# Mutating an antibody against an AraC family ligand binding domain

The target was an AraC family ligand binding domain-containing protein from Gammaproteobacteria.

Target sequence: YPFDLEFIAGLTQCEKGNYLDSIVDRQQGMHGYMLQLTTFGRGSVFDGKHDFTAHRGQLLLFTPNAVQHYHRHPESQYWHYKWVYFLPNPK

Starting antibody Fv, with each chain numbered sequentially: VH: EVKLVESGGGLVQPGGSLKLSCATSGFTIGKSYMYWVRQNSEKRLEWVAFIMSYTGEIFYADIVKGRFTISRDNAKNTLYLQMSRLKSEDTAMYYCTRVGFETIGPGETVLYFDDWGQGTLVTVSA VL: DIQMTQTTSSLSASLGDRVTISCRASQDISKRLNWYQQKPDGTVKLLIFYASKLQSGVPSRFSGSGSGTDYSLTISNLEQEDIATYFCQQLSIYSATFGGGTKLEIL

Backbone model:
């Protein structure tokens, strides 16, 4: 379905104990770009070299094949983020 | 080819201590998310402790907090569970498990226990 | 925490039969539901993840379905090796919750 391959957007509302309270661990990343904006709470992120906390208002960019390793910060009751995923130009 | 082998179970009196080991091969334990899960005499499965990959951050089920300690030795590819102040309700078969991940969409992954050991029996009785 | 319920604790069936094992979550888990098989010797393996996805190496006679709070495991064409206890499970990063299990016996 070509429409689904160009641009996908979502909202992930992790809360301690709900079914979204999970981990993303993609050592080979994804083929496309992922932009994430933290809107509430805090996230724990590992980029392959450094640990850092995603705070409200911070924008993260995951480039193609970049390591994706993140989950709700254990000391935060929530981690809400909006995201968009889009494929790179052909090359 | 992934293998997990628990050991260290046995008979112990209430208030006693026991250290379980989970020897692993076929993967790097420091890059994996590992659980201890137990099955009691009523055959119910319940999680006990969890250690994260890389950071080594640790979590416990409420019923064991303050009494059990999970740890790992990355050089030996071995997971441990140190149990103290054991109670009769701690009698169970103890399994170590590895967490697997599956991407189901750009913003979504799902989790499951993709590999289990054979278990080691802990019996706490007077 | 999310509670998982398997109301049927045991089932009896014949070789070649089709059986369905049910599992209910205390709240919507959006297909984050796994099924495990525990053989009589105590060995456990993953059968199904994400409600309906078959783990590598698992026979195709096993299938899963469901959404929301209600899920099921179906075993078609029962074989002797299918004597086991079957557990459903919801897994989040900080906790795991299992159903009480359904023991399958073959007549």
């Amino acid at each position: 379905y070509p429409f689904d391959l160009e641009f996908i957007a979502g909202l992930t509302q992790c809360e301690k104990g709900n079914y979204l309270d999970s981990i993303v661990d993609r050592q080979q990343g994804m083929h496309g770009y992922m932009l994430q904006l933290t809107t509430f709470g805090r996230g724990s992120v590992f980029d392959g070299k450094h640990d850092f906390t995603a705070h409200r208002g911070q924008l993260l960019l995951f480039t193609p094949n970049a390591v994706q390793h993140y989950h709700r910060h254990p000391e935060s009751q929530y981690w809400h983020y909006k995201w968009v995923y889009f494929l790179p130009n052909p090359k | 080819e992934v293998k997990l082998v628990e050991s260290g179970g046995g008979l112990v009196q209430p208030g006693g201590s026991l250290k379980l080991s989970c020897a692993t091969s076929g993967f790097t334990i420091g890059k994996s998310y590992m659980y201890w899960v137990r099955q009691n005499s009523e055959k119910r499965l319940e999680w006990v402790a969890f250690i994260m990959s890389y950071t080594g951050e640790i979590f416990y089920a409420d019923i064991v907090k303050g009494r059990f300690t999970i740890s790992r030795d990355n050089a030996k590819n071995t997971l441990y569970l140190q149990m103290s102040r054991l109670k009769s309700e701690d009698t169970a078969m103890y399994y170590c498990t590895r967490v697997g991940f599956e991407t189901i969409g750009p913003g979504e992954t799902v989790l499951y226990f993709d590999d289990w050991g054979q278990g080691t029996l802990v019996t706490v009785s007077a | 925490d999310i509670q998982m319920t398997q109301t049927t604790s045991s089932l009896s069936a014949s070789l070649g039969d089709r059986v369905t094992i049910s599992c209910r979550a205390s709240q919507d888990i959006s297909k984050r539901l796994n099924w495990y098989q525990q053989k009589p010797d105590g060995t456990v393996k993953l059968l199904i993840f994400y409600a309906s996805k078959l783990q590598s190496g698992v026979p195709s006679r096993f299938s899963g379905s469901g959404s929301g709070t209600d899920y099921s495991l179906t075993i078609s064409n029962l074989e002797q090796e299918d004597i086991a206890t079957y557990f459903c499970q919801q897994l989040s990063i900080y906790s795991a919750t299992f159903g009480g299990g359904t023991k399958l016996e073959i007549l």

All structures and binding outcomes here were computed, not measured.

## Heavy CDR2 and light CDR3

The first variant was heavy Y54->F + light S92->K + light Y94->T. Heavy Y54 hydrogen-bonded to target Q27 and lay against F46, light S92 grazed target N18 and D21, and light Y94 hydrogen-bonded to target H71 and the R72 backbone. The calculation strongly disfavored the combination and found no reliable binding pose. Removing both tyrosines may have cost important contacts, but no single mutation could be blamed.

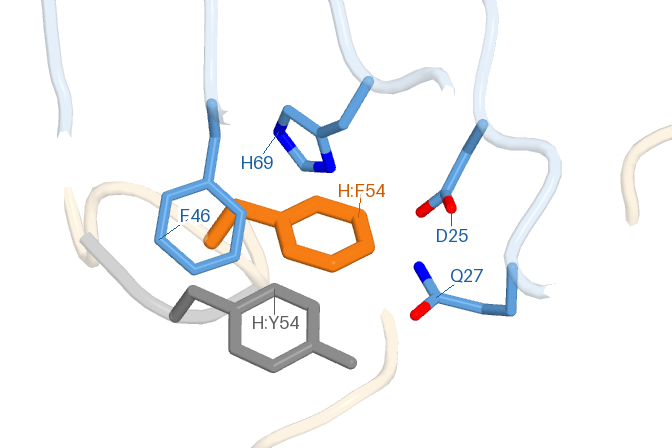
Heavy Y54->F overlaid on the earlier pose near target Q27 and F46, with the old side chain gray, the new one orange and target residues blue. Only one of the repeated predictions is pictured each time, with dashes for its possible hydrogen bonds; the text goes by what most predictions agree on, which may be fewer bonds.

Heavy E57->K reversed the charge of a residue that only brushed target P74. This variant was favored and became the incumbent. The lysine formed a salt bridge with target D51, so the gain probably came from replacing a like charge with an opposite one.

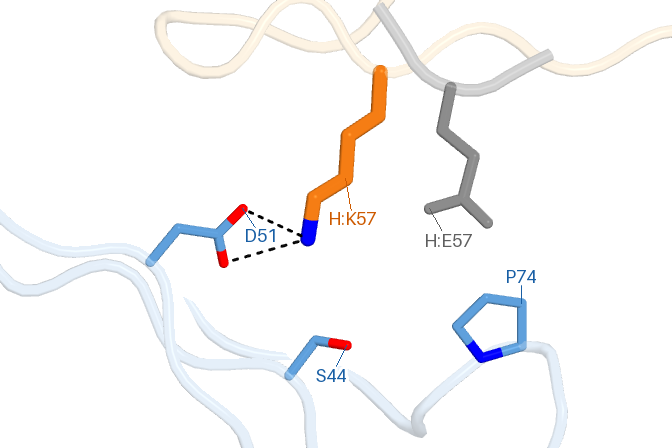
Heavy E57->K with target S44, D51 and P74.

## Heavy CDR3 and the light-chain edge

Next came heavy P106->V + light I29->L + light S92->I. The proline sat against target I8, M30, W83 and Y85, with its backbone hydrogen-bonded to R26. Light I29 and S92 skimmed target Y19 and D21, respectively. The calculation was indifferent. Valine kept most of the proline's contacts and light I92 reached target G17, but heavy T103 and E108 lost hydrogen bonds to target R26, perhaps offsetting any gain.

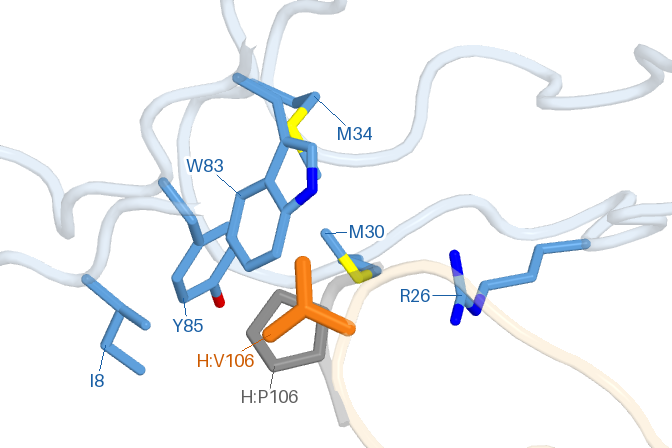
Heavy P106->V among target R26, M30, W83 and Y85.

Light S30->I enlarged a small polar residue resting on target Y19. It was strongly disfavored. Isoleucine still touched Y19, while heavy T103 and P106 lost their hydrogen bonds to target R26. A branched, nonpolar side chain may have shifted the antibody's seating, though the local contacts did not explain the penalty.

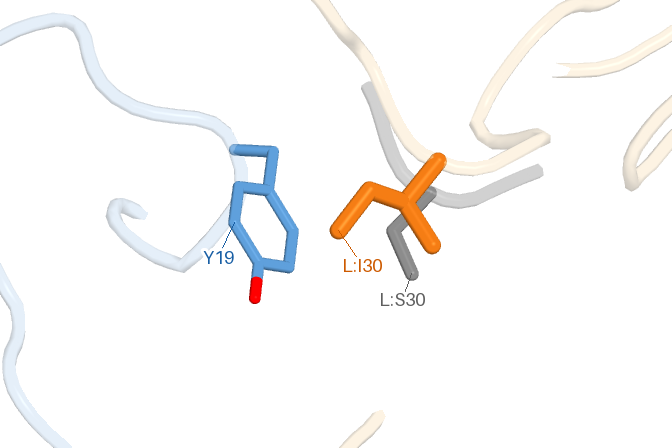
Light S30->I beside target Y19.

Heavy T109->L replaced a threonine that touched target V24 and hydrogen-bonded to R26. The calculation came down heavily against it, leaving the complex without a dependable pose. Leucine is bulkier and has no side-chain hydrogen bonding, which suggested a need for something compact and polar here.

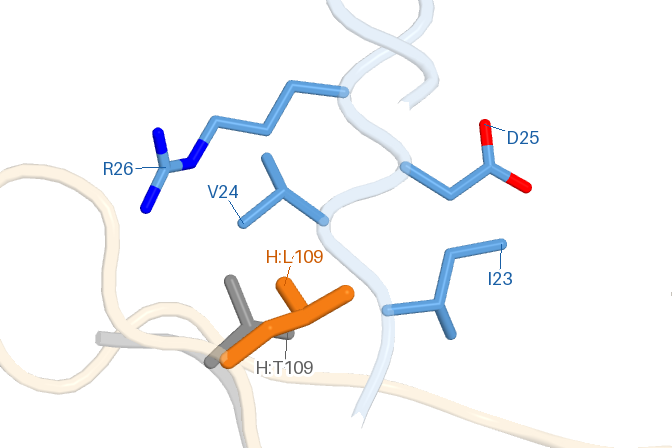
Heavy T109->L overlaid on the earlier pose near target V24, D25 and R26.

The following variant was heavy K31->M + heavy T109->D + light I93->P. Besides the threonine, it changed heavy K31, whose backbone bonded to target Q27, and light I93, which paired backbones with target D21 and touched S22, I23 and H71. It was neither favored nor disfavored. The aspartate made a salt bridge with target R26 and a hydrogen bond to the D25 backbone, consistent with a polar preference. That may have balanced the methionine's loss of contact and the backbone bond that proline, lacking an amide hydrogen, gave up.

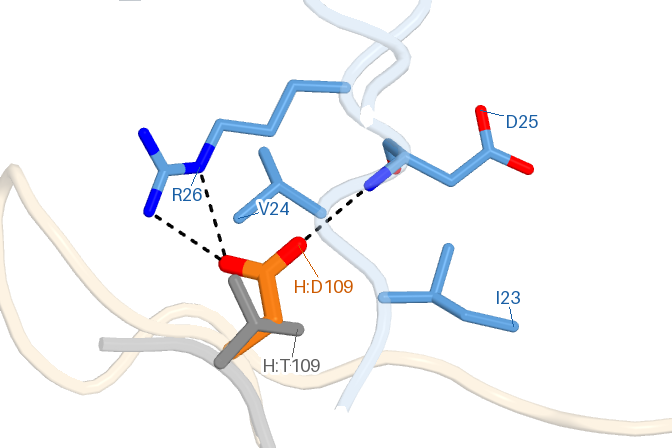
Heavy T109->D with target V24, D25 and R26.

Light D28->A trimmed an acid that hardly reached target Y19. The prediction was essentially unchanged. Alanine stayed just as peripheral, suggesting that the charge contributed little.

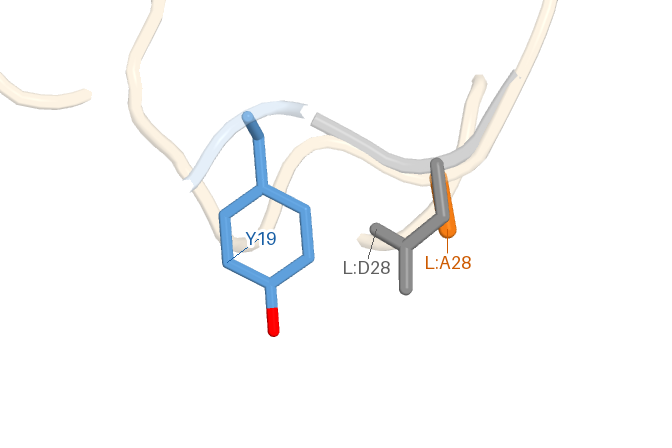
Light D28->A near target Y19.

## Around target F46 and R26

Heavy T55->S removed a methyl group from a residue lying against target F46. The calculation disfavored it. Serine lost that contact and only grazed target D51, so the methyl had probably provided useful packing against the ring.

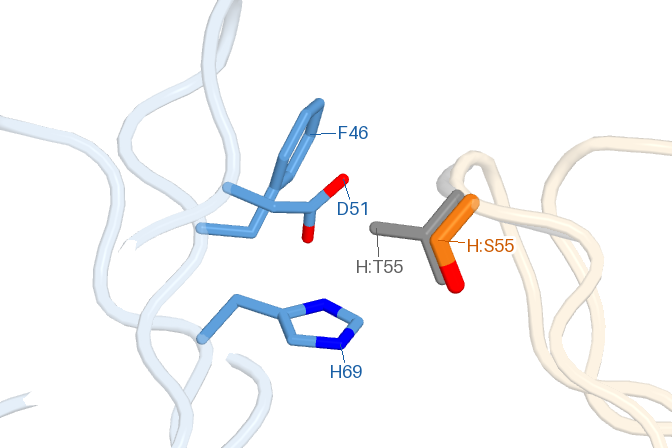
Heavy T55->S with target F46, D51 and H69.

Heavy T55->Y + heavy G107->M + light I29->M enlarged that same threonine, along with a glycine loosely facing target T12, R26, M34 and W83. The light-chain residue was at the fringe of target Y19. This set was disfavored. Tyrosine touched target F46 and D51, and heavy M107 reached target M30, M34 and W83, but heavy P106 lost M30 and W83. The long methionine may simply have displaced its neighbor.

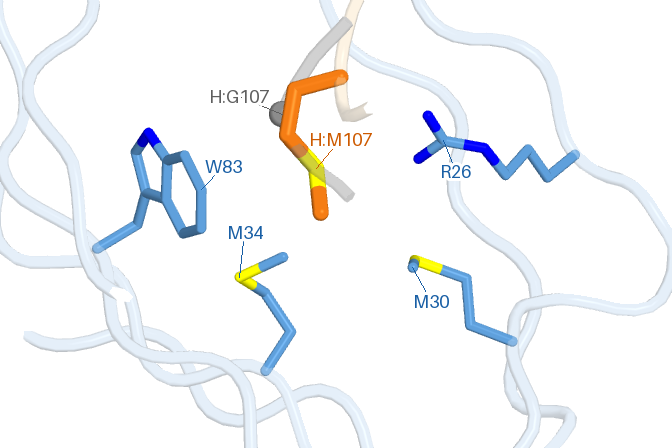
Heavy G107->M among target R26, M30, M34 and W83.

Heavy T103->V swapped a hydroxyl that hydrogen-bonded to target R26 for a methyl. The variant was disfavored. Valine still touched the arginine, but the backbone bonds from heavy G105 and P106 to it disappeared as well. A polar side chain here may help hold the loop against R26.

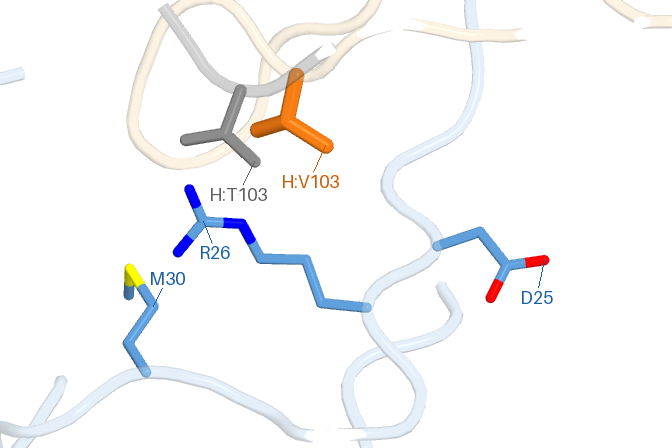
Heavy T103->V with target D25, R26 and M30.

In heavy K31->Q + heavy T55->S + heavy F101->Y, the original residues contacted target Q27, F46 and the I23/D25 pair, respectively. The calculation strongly disfavored the result and could not place the antibody with confidence. The serine had already been costly alone, but the other mutations' shares remained unknown.

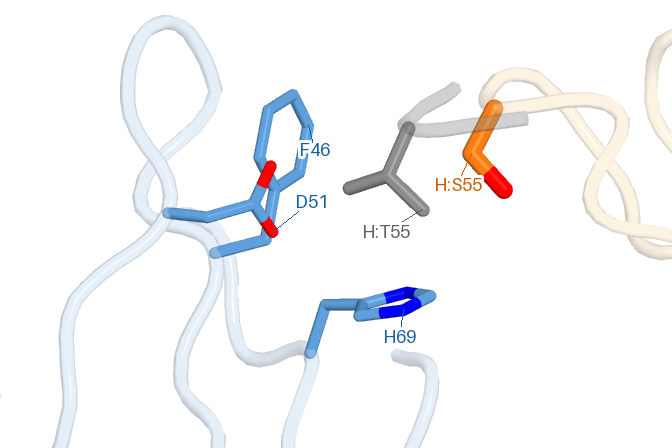
Heavy T55->S near target F46, D51 and H69.

## Target I23 and the W83 surface

Heavy F101->P + heavy L111->I + light D28->S altered two hydrophobic residues that covered target I23, plus the acid near target Y19. This variant was disfavored. Heavy I111 kept its I23 contact, but proline touched only target D25, and heavy E108 lost its backbone bond to target R26. Losing the aromatic cover over I23 was a plausible cause, though not an isolated one.

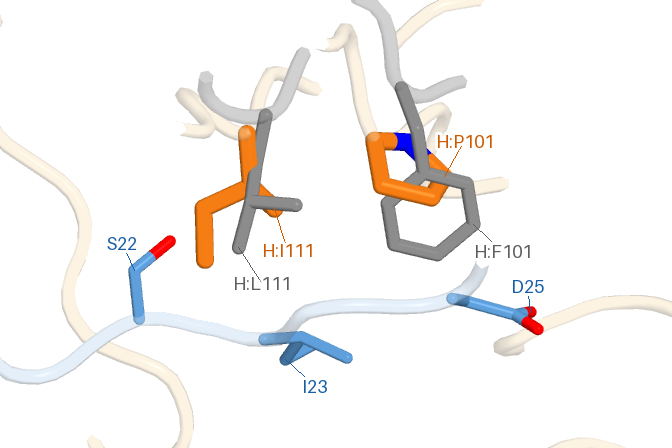
Heavy L111->I and heavy F101->P with target S22, I23 and D25.

Heavy S53->H + heavy P106->W + light I93->T changed a serine hydrogen-bonded to target D25, the proline against target W83 and Y85, and the isoleucine along target D21 to I23. The combination was heavily disfavored, and no trustworthy pose emerged. Two large rings in place of small residues may have crowded the interface.

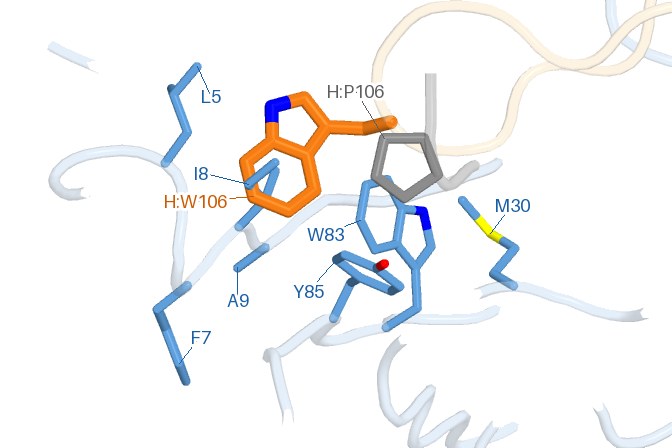
Heavy P106->W overlaid on the earlier pose near target I8, M30, W83 and Y85.

Heavy G107->T added a short side chain where glycine made only glancing contact with target T12, R26, M34 and W83. The calculation strongly favored it, making it the new incumbent. Threonine hydrogen-bonded to target T12 and nestled against Y81 and W83. Nearby, heavy E108 gained contact with target L20 and heavy T109 a backbone bond to target S22, although heavy T103 lost its bond to R26. Threonine apparently filled an empty space while offering both a polar and a nonpolar face.

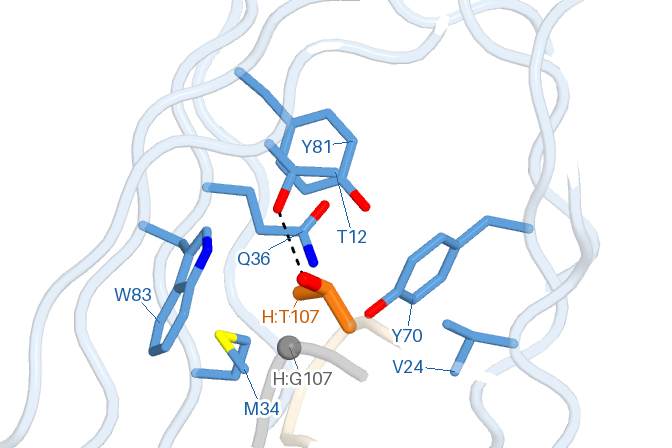
Heavy G107->T among target T12, M34, Y81 and W83.

Heavy K57->R + heavy T107->P + heavy F113->L replaced the salt-bridging lysine, that new threonine and a phenylalanine with no consistent target contact. The set was disfavored. Arginine kept the bridge to target D51 and added hydrogen bonds to S44 and H71. Proline touched target M34, Y81 and W83 but could not bond to T12, the most evident loss among the three.

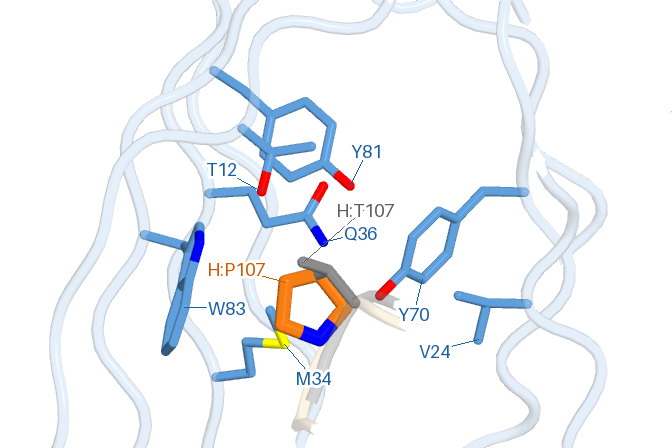
Heavy T107->P with target T12, M34, Y81 and W83.

## Target Y19 and the Q27 patch

Heavy F59->G + light S30->Q + light L33->V changed a ring resting on target P74, the serine at target Y19 and a leucine that made no stable contact. The calculation favored this variant, and it became the incumbent. Glycine gave up P74, while glutamine stayed against Y19. Heavy M52 gained contact with target I23 and heavy K57 bonded to target S44, but heavy Y33 lost I23 and D25. The contacts did not clearly explain the gain, although they showed that light position 30 could hold a larger polar residue.

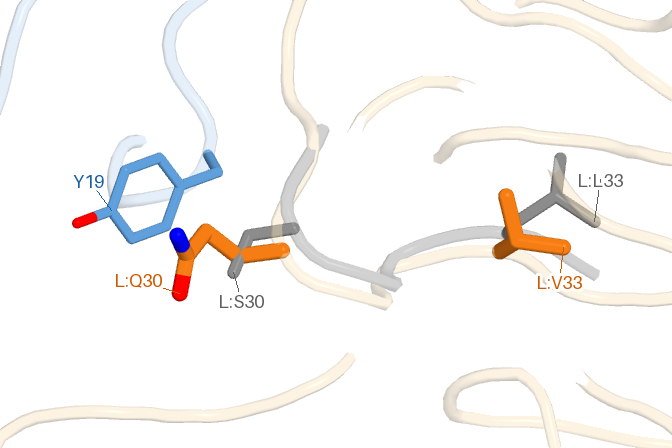
Light S30->Q and light L33->V with target Y19.

Heavy Y54->L + heavy T103->Q + light S92->I followed. The tyrosine now lay against target Q27, F46 and H69, while the threonine and serine only skirted target R26 and D21. This combination was favored and took over as incumbent. Leucine kept the tyrosine's partners, glutamine hydrogen-bonded to target R26, and isoleucine touched target G17. Glutamine's polar reach offered one explanation, but the credit belonged to the set.

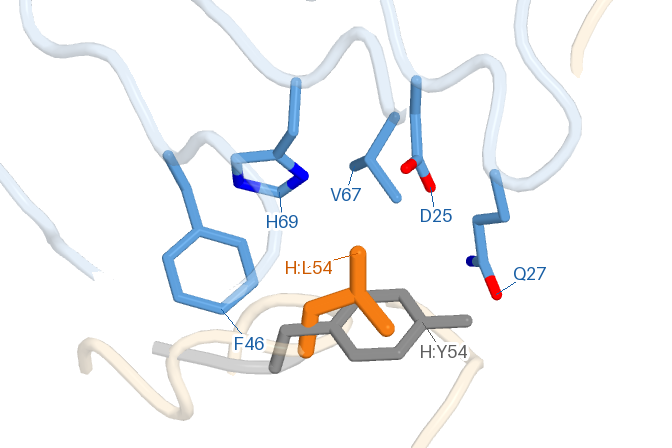
Heavy Y54->L with target Q27, F46 and H69.

Heavy L54->Y + heavy I104->L + light I93->Q restored the tyrosine beside target F46, changed heavy I104, which had no lasting contact, and replaced the light residue paired with target D21. It was strongly disfavored. Tyrosine touched target V67 but not Q27. Glutamine lost the backbone pairing and the contacts with target S22, I23 and H71, and light Y94 lost its hydrogen bonds. Since earlier incumbents had carried heavy Y54, disruption of light CDR3 seemed the likelier cause.

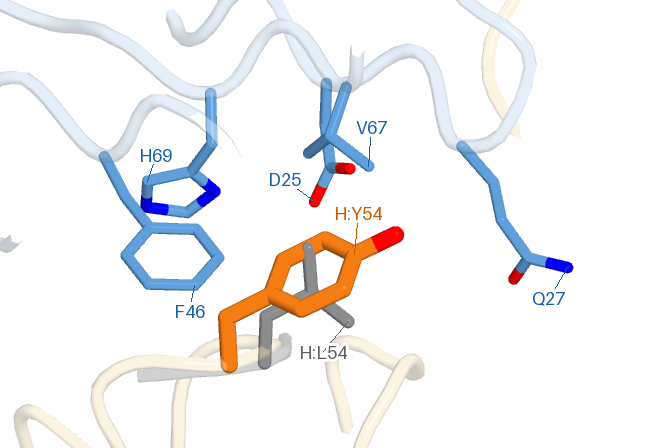
Heavy L54->Y with target Q27, F46, V67 and H69.

## What the target asked for

The best design carried heavy Y54->L + E57->K + F59->G + T103->Q + G107->T and light S30->Q + L33->V + S92->I. The calculation strongly favored it over the start and modelled its interface with confidence.

Final sequence: VH: EVKLVESGGGLVQPGGSLKLSCATSGFTIGKSYMYWVRQNSEKRLEWVAFIMSLTGKIGYADIVKGRFTISRDNAKNTLYLQMSRLKSEDTAMYYCTRVGFEQIGPTETVLYFDDWGQGTLVTVSA VL: DIQMTQTTSSLSASLGDRVTISCRASQDIQKRVNWYQQKPDGTVKLLIFYASKLQSGVPSRFSGSGSGTDYSLTISNLEQEDIATYFCQQLIIYSATFGGGTKLEIL

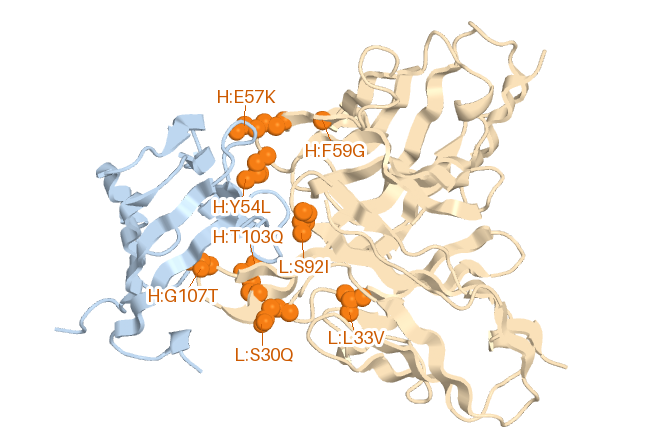
The final complex, with the target pale blue, the binder pale orange and side chains that differ from the start as orange spheres.

The clearest predicted preferences, each isolated by a single mutation, were for threonine at heavy 107, bonding to target T12 beside Y81 and W83, and a positive charge at heavy 57, opposite target D51.

The predictions also favored polar side chains at heavy 103 and 109, along the target stretch from S22 to R26, with the backbone of heavy G105 and P106 holding R26. They supported nonpolar cover for target I23 from heavy F101, heavy L111 and light I93, and for target F46 from heavy L54 and T55. Light I93 and Y94 anchored the design at target D21, H71 and R72, although that evidence came from combined mutations.

The predictions argued against leucine at heavy 109, valine at heavy 103, serine at heavy 55 and isoleucine at light 30. Bulky residues at heavy 106 and 107 appeared only in disfavored combinations, so compact side chains remained the better-supported choice against target W83.